# Shaping a minibinder against a MogA/MoaB family protein

An isoleucine on a loop stood out at this site, a hydrophobic side chain on a surface rich in acidic residues. It belonged to the target, a bacterial MogA/MoaB family molybdenum cofactor biosynthesis protein. All structures and binding effects described here were model predictions and should not be taken as experimental findings.

Target sequence: MNEPITFAIITCSDTRSMKEDTAGAALEQLIADNGWICLDHVVVRDERPLIGDAIVRACDELNADIVLTCGGSGLSLRDVTPDATQDVCDRNVPGIAEAMRAHSLAITPYAMLSRALCMQRGRHIVINLPGSEKAARENWDGVVAALPHAVKMMGGGGH

Starting minibinder, 92 residues: HSSSSLSLASIVKAFATLRKLERAKRAVERRAADGDPDVVREVDALDEQIISLLEDFIEKNEHSSSEKIRKLVKAARFAAREVERQRRRRNQ

Co-folded model of the target and the binder:
């Protein structure tokens, strides 16, 4: 029996406005288009503890397979999403972050400035995506094909 | 017929619809000052649709053999109660 792959989306933005969270909306649609489920989508301020708490909730309470953050992965001092991700996650998954960056570098040299990570928290994968819709779609395209296998490995690899 | 395939597709569609309704609700809430009767009425109409969707999802899936789906049903029950609580607060 195929169980659905589940996601949570965390938009990290100091504006706290949902008016132009087109990246989050695009990700919701991309998840649905692949036959997957988005359990929740929240907006949090660019505060390291708030982002970490949202990630923990998405993993431990919502039990999402994959947590996507959008925003806060650049060079601004307010861009702390990767740092918050490191605070609450256990294991780096560098290949996913590398694949996103490699895919994006074919489009723009500014992809080299991304601080985005992919990490595991237990049997949950947390992926940092950029905050603009265009960049979020591009990064998603770089890794989407690997996600079903990654979720299967986490569920099937344990004894 | 294959209830497993139909159940998964309906679950995906239910959550996609839920996300769309919640996004529409947030957009209405941002349009005007707190307590605007037109905003309250529009949010209430969206909340009725959200509750109906959640109750339909619960009814169809509460006896699923899948632990993951049963957890989704529990989350849907909690969400429905929270939406009802919000409605009561707005209309007191």
């Amino acid at each position: 029996m195929n169980e659905p792959i589940t996601f949570a989306i965390i938009t990290c933005s100091d504006t706290r406005s949902m008016k132009e969270d087109t990246a989050g909306a695009a990700l919701e649609q991309l998840i649905a288009d692949n036959g997957w489920i988005c359990l929740d989508h929240v907006v949090v301020r660019d505060e390291r503890p708030l982002i970490g708490d949202a990630i923990v909730r998405a993993c431990d309470e919502l039990n999402a397979d994959i947590v996507l953050t959008c925003g806060g992965s650049g060079l601004s001092l307010r861009d702390v999403t990767p740092d918050a991700t490191q605070d609450v996650c256990d294991r780096n998954v560098p290949g996913i972050a590398e694949a996103m960056r490699a895919h994006s570098l074919a489009i723009t040299p500014y992809a080299m400035l991304s601080r985005a990570l992919c990490m595991q928290r237990g049997r949950h994968i947390v992926i940092n995506l950029p905050g603009s819709e265009k960049a979020a779609r591009e990064n998603w395209d770089g890794v989407v094909a690997a996600l079903p296998h990654a979720v299967k490995m986490m569920g099937g690899g344990g004894h | 017929h294959s209830s497993s395939s139909l159940s998964l597709a309906s679950i995906v569609k239910a959550f996609a619809t839920l996300r769309k309704l919640e996004r529409a609700k947030r957009a209405v809430e941002r349009r005007a000052a707190d307590g605007d009767p037109d905003v309250v009425r529009e949010v209430d109409a969206l909340d009725e649709q959200i509750i109906s969707l959640l109750e339909d999802f619960i009814e169809k899936n509460e006896h699923s053999s899948s632990e993951k789906i049963r957890k989704l049903v529990k989350a849907a029950r909690f969400a429905a109660r929270e939406v009802e609580r919000q409605r009561r607060r707005r209309n007191q």

The binder's helix 1 lay across that isoleucine, I37, and reached the target's E28 and D40, while helix 3 began near the target's E3 and P4. Each mutant was built on the reference, the best design up to that point, and compared with it.

## The patch around the target's P4 and I37

Checked in silico, the binder replacement K68->F looked like an upgrade. The lysine, in helix 3, had packed against the target's E3, hydrogen-bonded to the P4 backbone and formed a salt bridge with D65. Phenylalanine gave up the polar bonds and lay against E3, P4, T6 and I37. Covering this partly nonpolar patch was probably worth more than an exposed ion pair. The mutant became the reference.

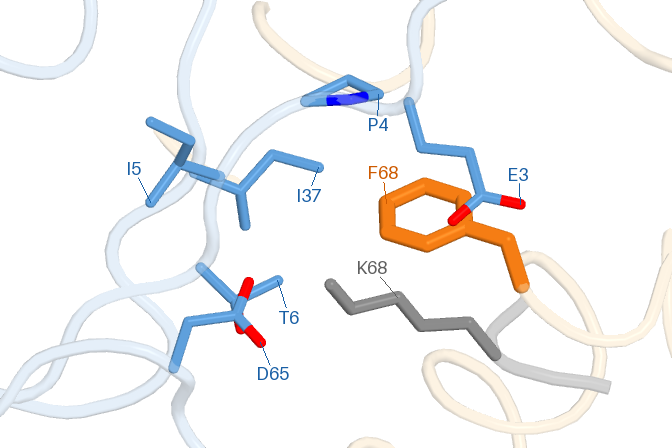
K68->F near the target's E3, P4, T6 and I37, with the old side chain gray, the new one orange and target residues blue. Each close-up shows one of several predicted models, with close polar atoms joined by dashes; the text follows the consensus of the predictions, so the two can differ.

The mutant V12->K + E84->Q was predicted to outperform the reference. In helix 1, lysine kept the valine's contacts with the target's G35 and I37, reached P4 and hydrogen-bonded to the G35 backbone. Its long chain could supply both packing and a polar tip. Binder position 84 made no lasting contact, so lysine was the likelier contributor, though it was not tested alone. Both replacements were kept.

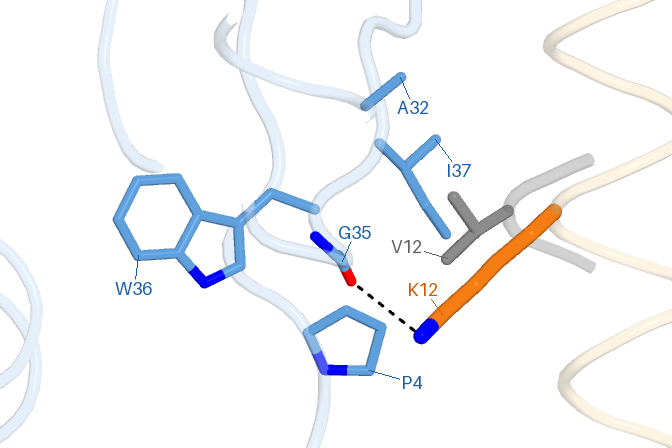
V12->K beside the target's P4, G35 and I37.

With L8->F + E29->I + F68->L, predicted affinity fell sharply. Leucine at 68 retained the target's E3 and P4 but lost T6. Phenylalanine at 8 added E3 to its P4 contact, position 29 stayed off the target, and the binder's R26 lost hold of the target's H41. Poorer coverage at 68 was one possible cause among several. The reference stood.

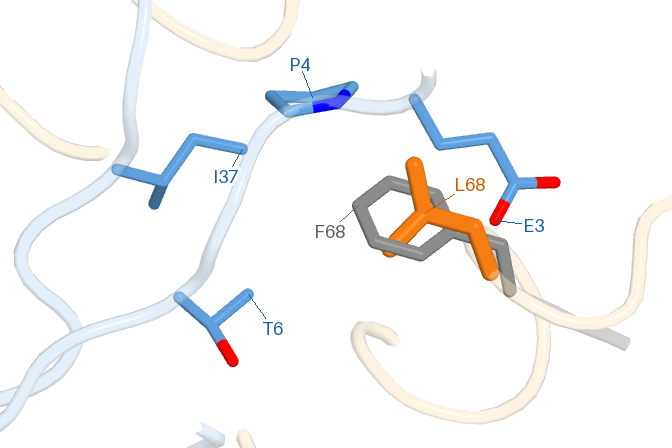
F68->L near the target's E3, P4, T6 and I37.

## Helix 1 and the surface around the target's D40

R19->M + H63->R + A79->L appeared to be an improvement in the model. Methionine in helix 1 packed on the target's E28, C38 and D40, as arginine had, but without the D40 salt bridge. Leucine in helix 3 reached the target's D40 and L62, where alanine had made no steady contact, and loop position 63 remained unengaged. The binder's E22 also gained a hydrogen bond to the target's H41 backbone, and its E82 paired with the target's R57. Added packing may have outweighed the lost salt bridge. All three replacements were carried forward.

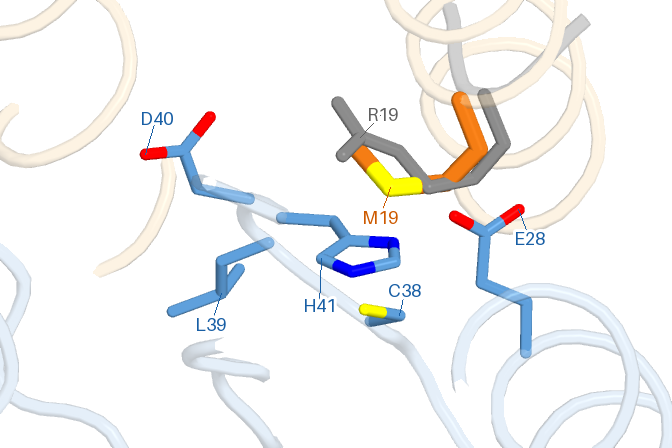
R19->M beside the target's E28, C38 and D40.

L8->M + E67->G roughly matched the reference in the predictions and was not kept. Methionine rested on the target's P4 just as leucine had, and position 67 made no steady contact in either form.

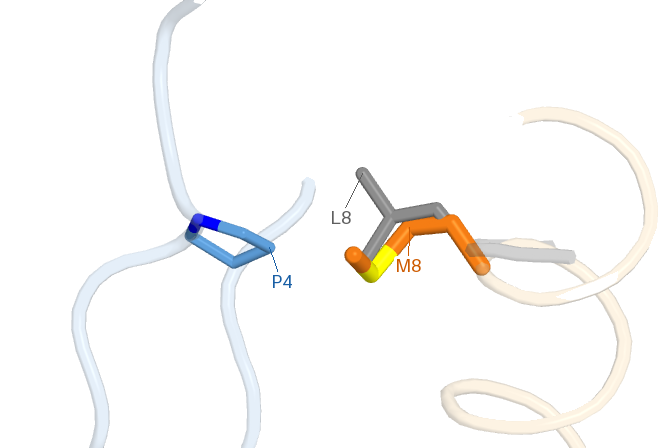
L8->M beside the target's P4.

For F15->H + E82->D, computed affinity dropped far below that of the reference. Phenylalanine in helix 1 had covered the target's I37 and L39. Histidine kept I37 and bonded to the C38 backbone but lost L39, and the binder's K12 and M19 also shed contacts. Aspartate at 82 preserved the salt bridge to the target's R57, which pointed to the more polar ring at 15 as the likelier cause. The mutant was discarded.

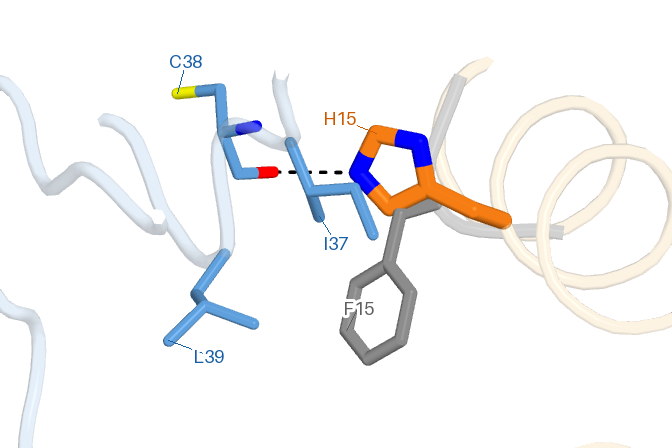
F15->H against the target's I37, C38 and L39.

In silico, L8->M + D34->A looked like an even trade and was set aside. Methionine again took over the contact with the target's P4, while binder loop position 34 had no partner before or after.

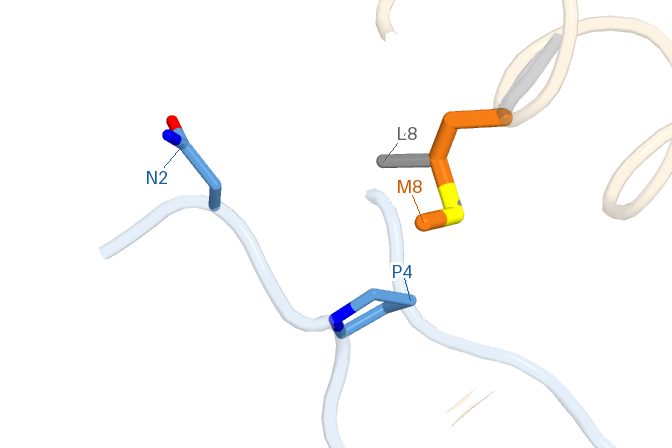
L8->M near the target's N2 and P4.

E22->K was predicted to stand about level with the reference. Lysine replaced a like-charge approach to the target's D40 with a salt bridge, but lost the hydrogen bond to the H41 backbone and came near the positive R57. These effects may have cancelled, and glutamate stayed.

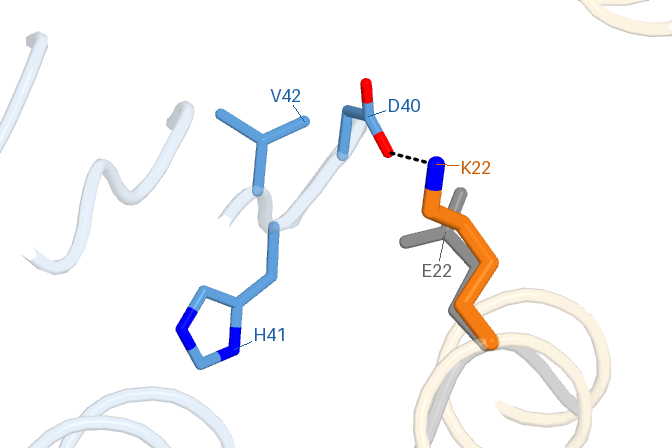
E22->K near the target's D40 and H41.

With L18->M + M19->K + R30->D, all in helix 1, modelled affinity decreased. Position 18 only grazed the target's L39 either way. Lysine at 19 bonded to the target's C38 backbone but stopped packing on D40. Arginine at 30 had lain along the target's S17, M18 and K19, a loop that aspartate scarcely reached. The binder's E22 and R26 also lost their bonds to the target's H41 backbone. No single replacement could be blamed, and none was kept.

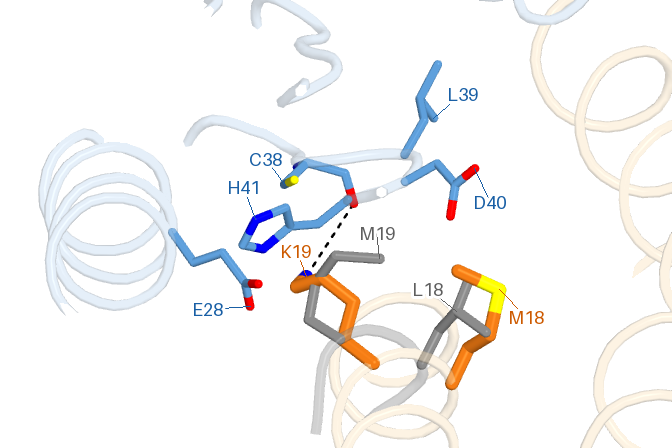
M19->K + L18->M near the target's E28, C38, L39 and D40.

R30->Q looked neutral in the calculations and was not adopted. Glutamine still packed on the target's S17 and M18, and traded the K19 contact for hydrogen bonds to the R16 and M18 backbone. A positive charge therefore seemed unnecessary here.

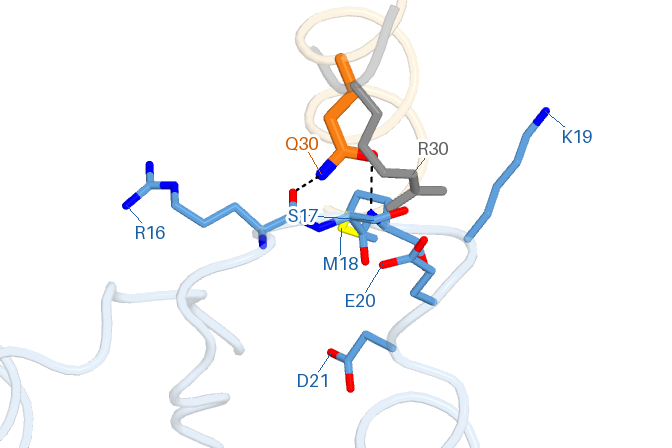
R30->Q beside the target's R16, S17, M18 and K19.

## The binder's helices and the rim of the site

A27->K + K71->R was computed to perform much like the reference, which stayed in place. Position 27 made no steady contact. In helix 3, lysine at 71 had only brushed the target's N63, whereas arginine formed a salt bridge with D65. As at position 68, pairing with this aspartate seemed to be worth little.

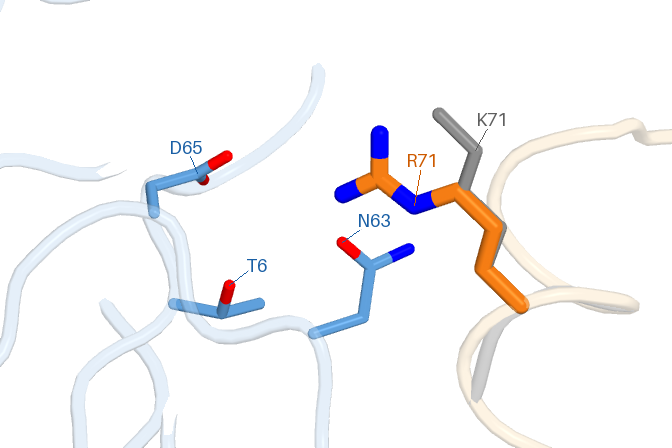
K71->R near the target's T6, N63 and D65.

Predicted affinity was essentially unchanged by K13->A + K60->R. Neither position, in helices 1 and 2 respectively, engaged the target before or after, and the pair was dropped.

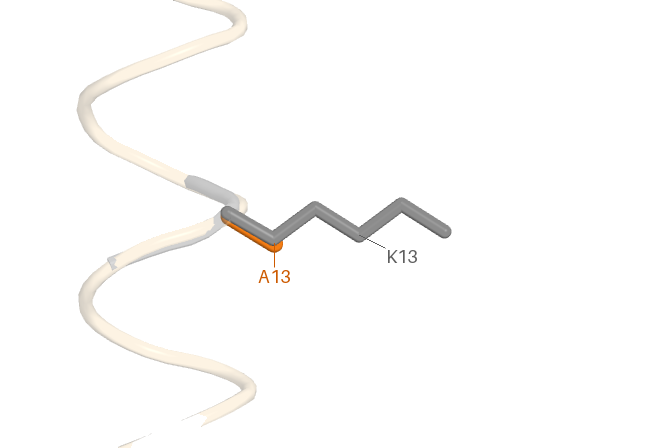
K13->A, with no target residue close enough to be drawn.

A27->K + R70->Q + K71->R looked like a wash in the model and was also dropped. Arginine at 71 again paired with the target's D65, while binder positions 27 and 70 stayed out of contact.

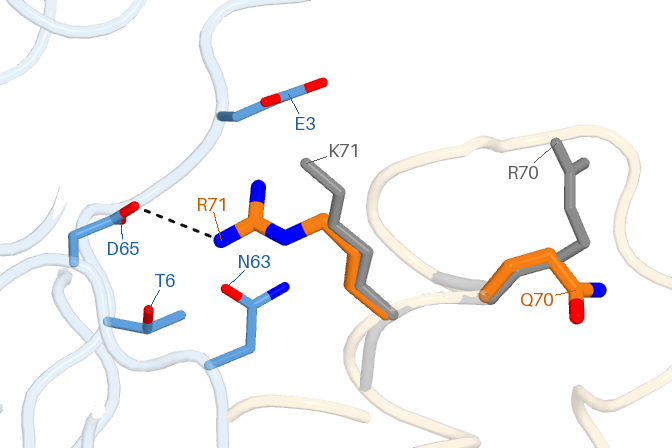
K71->R + R70->Q near the target's E3, T6, N63 and D65.

F15->D + R26->P was predicted to underperform the reference and was rejected. Aspartate, like histidine earlier, kept the target's I37 and bonded to the C38 backbone but lost L39, and the binder's K12 again slipped off P4 and I37. Arginine at 26 had formed a salt bridge with the target's E28, hydrogen-bonded to the side chain and backbone of H41, and packed on H41 and V43. Proline touched only the target's M18 and may also have strained helix 1. Either replacement could have caused the decline.

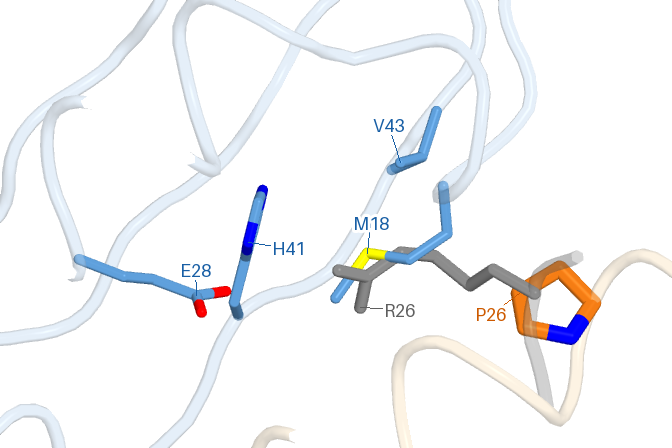
R26->P near the target's M18, E28, H41 and V43.

With A27->K alone, computed affinity matched that of the reference. Neither side chain held a contact with the target, and alanine was retained.

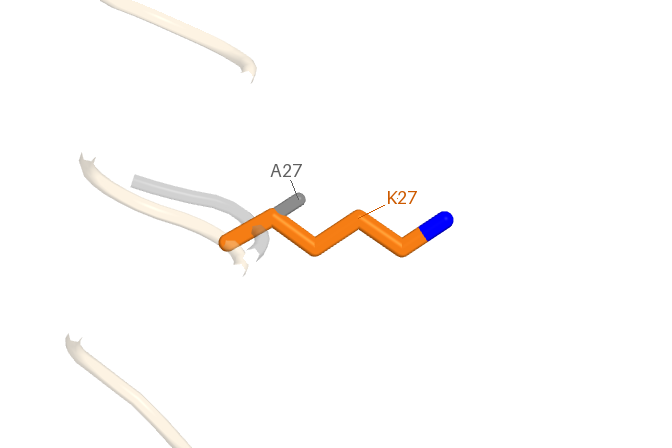
A27->K, with no target residue near enough to show.

K60->R alone likewise made no evident difference in silico. This conservative replacement in helix 2 lay away from the target and was not kept.

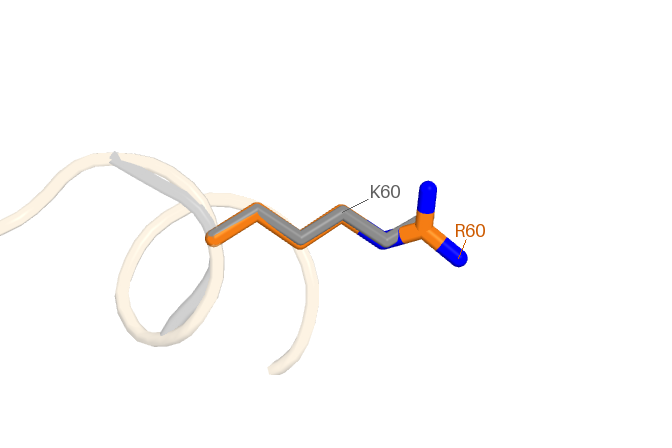
K60->R, with no target residue within drawing range.

E22->K + A27->K + R89->E was predicted to be on a par with the reference, which was retained. Lysine at 22 again exchanged the bond to the target's H41 backbone for a D40 salt bridge. Binder positions 27 and 89 had no steady partners.

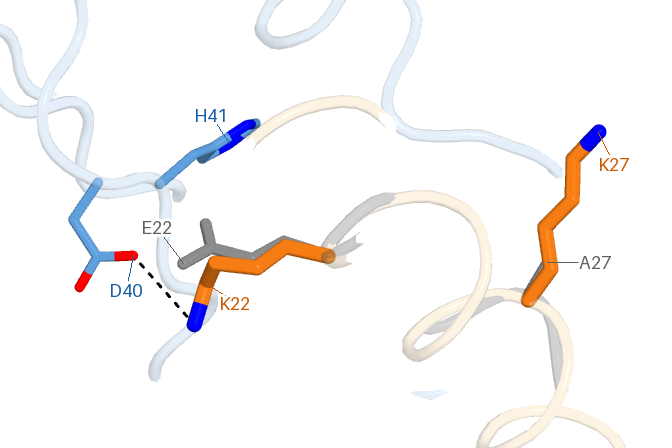
E22->K + A27->K near the target's D40 and H41.

For A16->V + F78->V, expected affinity stayed about the same, and neither replacement was adopted. Valine at 16 made a glancing contact with the target's A32, where alanine had made none of note. At 78 in helix 3, valine kept the target's E61 and L62 but lost R57. The ring seemed dispensable, although small gains elsewhere may have hidden a cost.

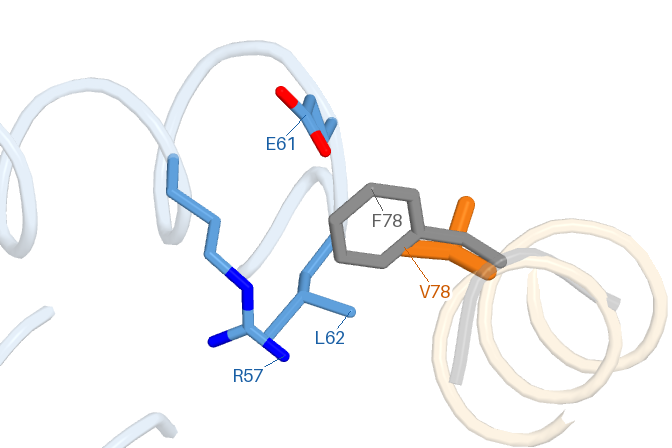
F78->V beside the target's R57, E61 and L62.

## What the target wants from a binder

The best design carried V12->K + R19->M + H63->R + K68->F + A79->L + E84->Q. It was predicted to bind far better than the starting design, and its interface was modelled with confidence.

Final sequence: HSSSSLSLASIKKAFATLMKLERAKRAVERRAADGDPDVVREVDALDEQIISLLEDFIEKNERSSSEFIRKLVKAARFLAREVQRQRRRRNQ

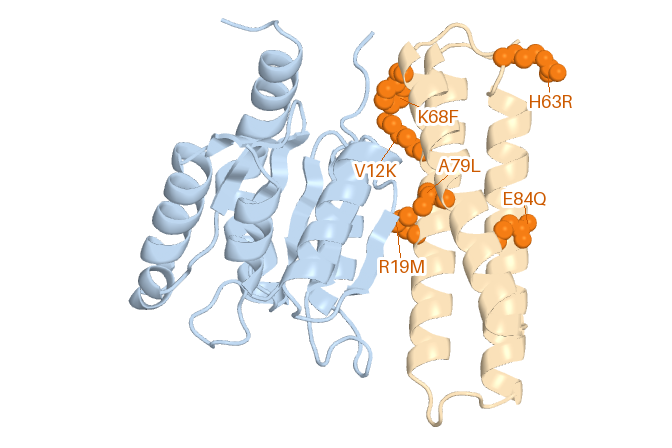
The final complex, with the target pale blue, the binder pale orange and side chains that differ from the start as orange spheres.

The predictions favored hydrophobic coverage, with the binder's F68 over the target's E3, P4 and T6, and its F15 over I37 and L39. They also favored the binder's M19 and L79 packed around the target's D40, and its K12 reaching the target's G35 backbone. Long, basic R26 tied the binder to the target's E28 and H41. Among these, only the phenylalanine at 68 was tested in isolation.

The model tolerated leucine or methionine at binder position 8, either charge at 22, arginine or glutamine at 30, and phenylalanine or valine at 78. New salt bridges to the target's D40 or D65 brought no predicted gain, nor did mutants altered only away from the interface. The predictions argued against polar residues at 15 and, less directly, against leucine at 68, proline at 26, and lysine at 19 combined with aspartate at 30.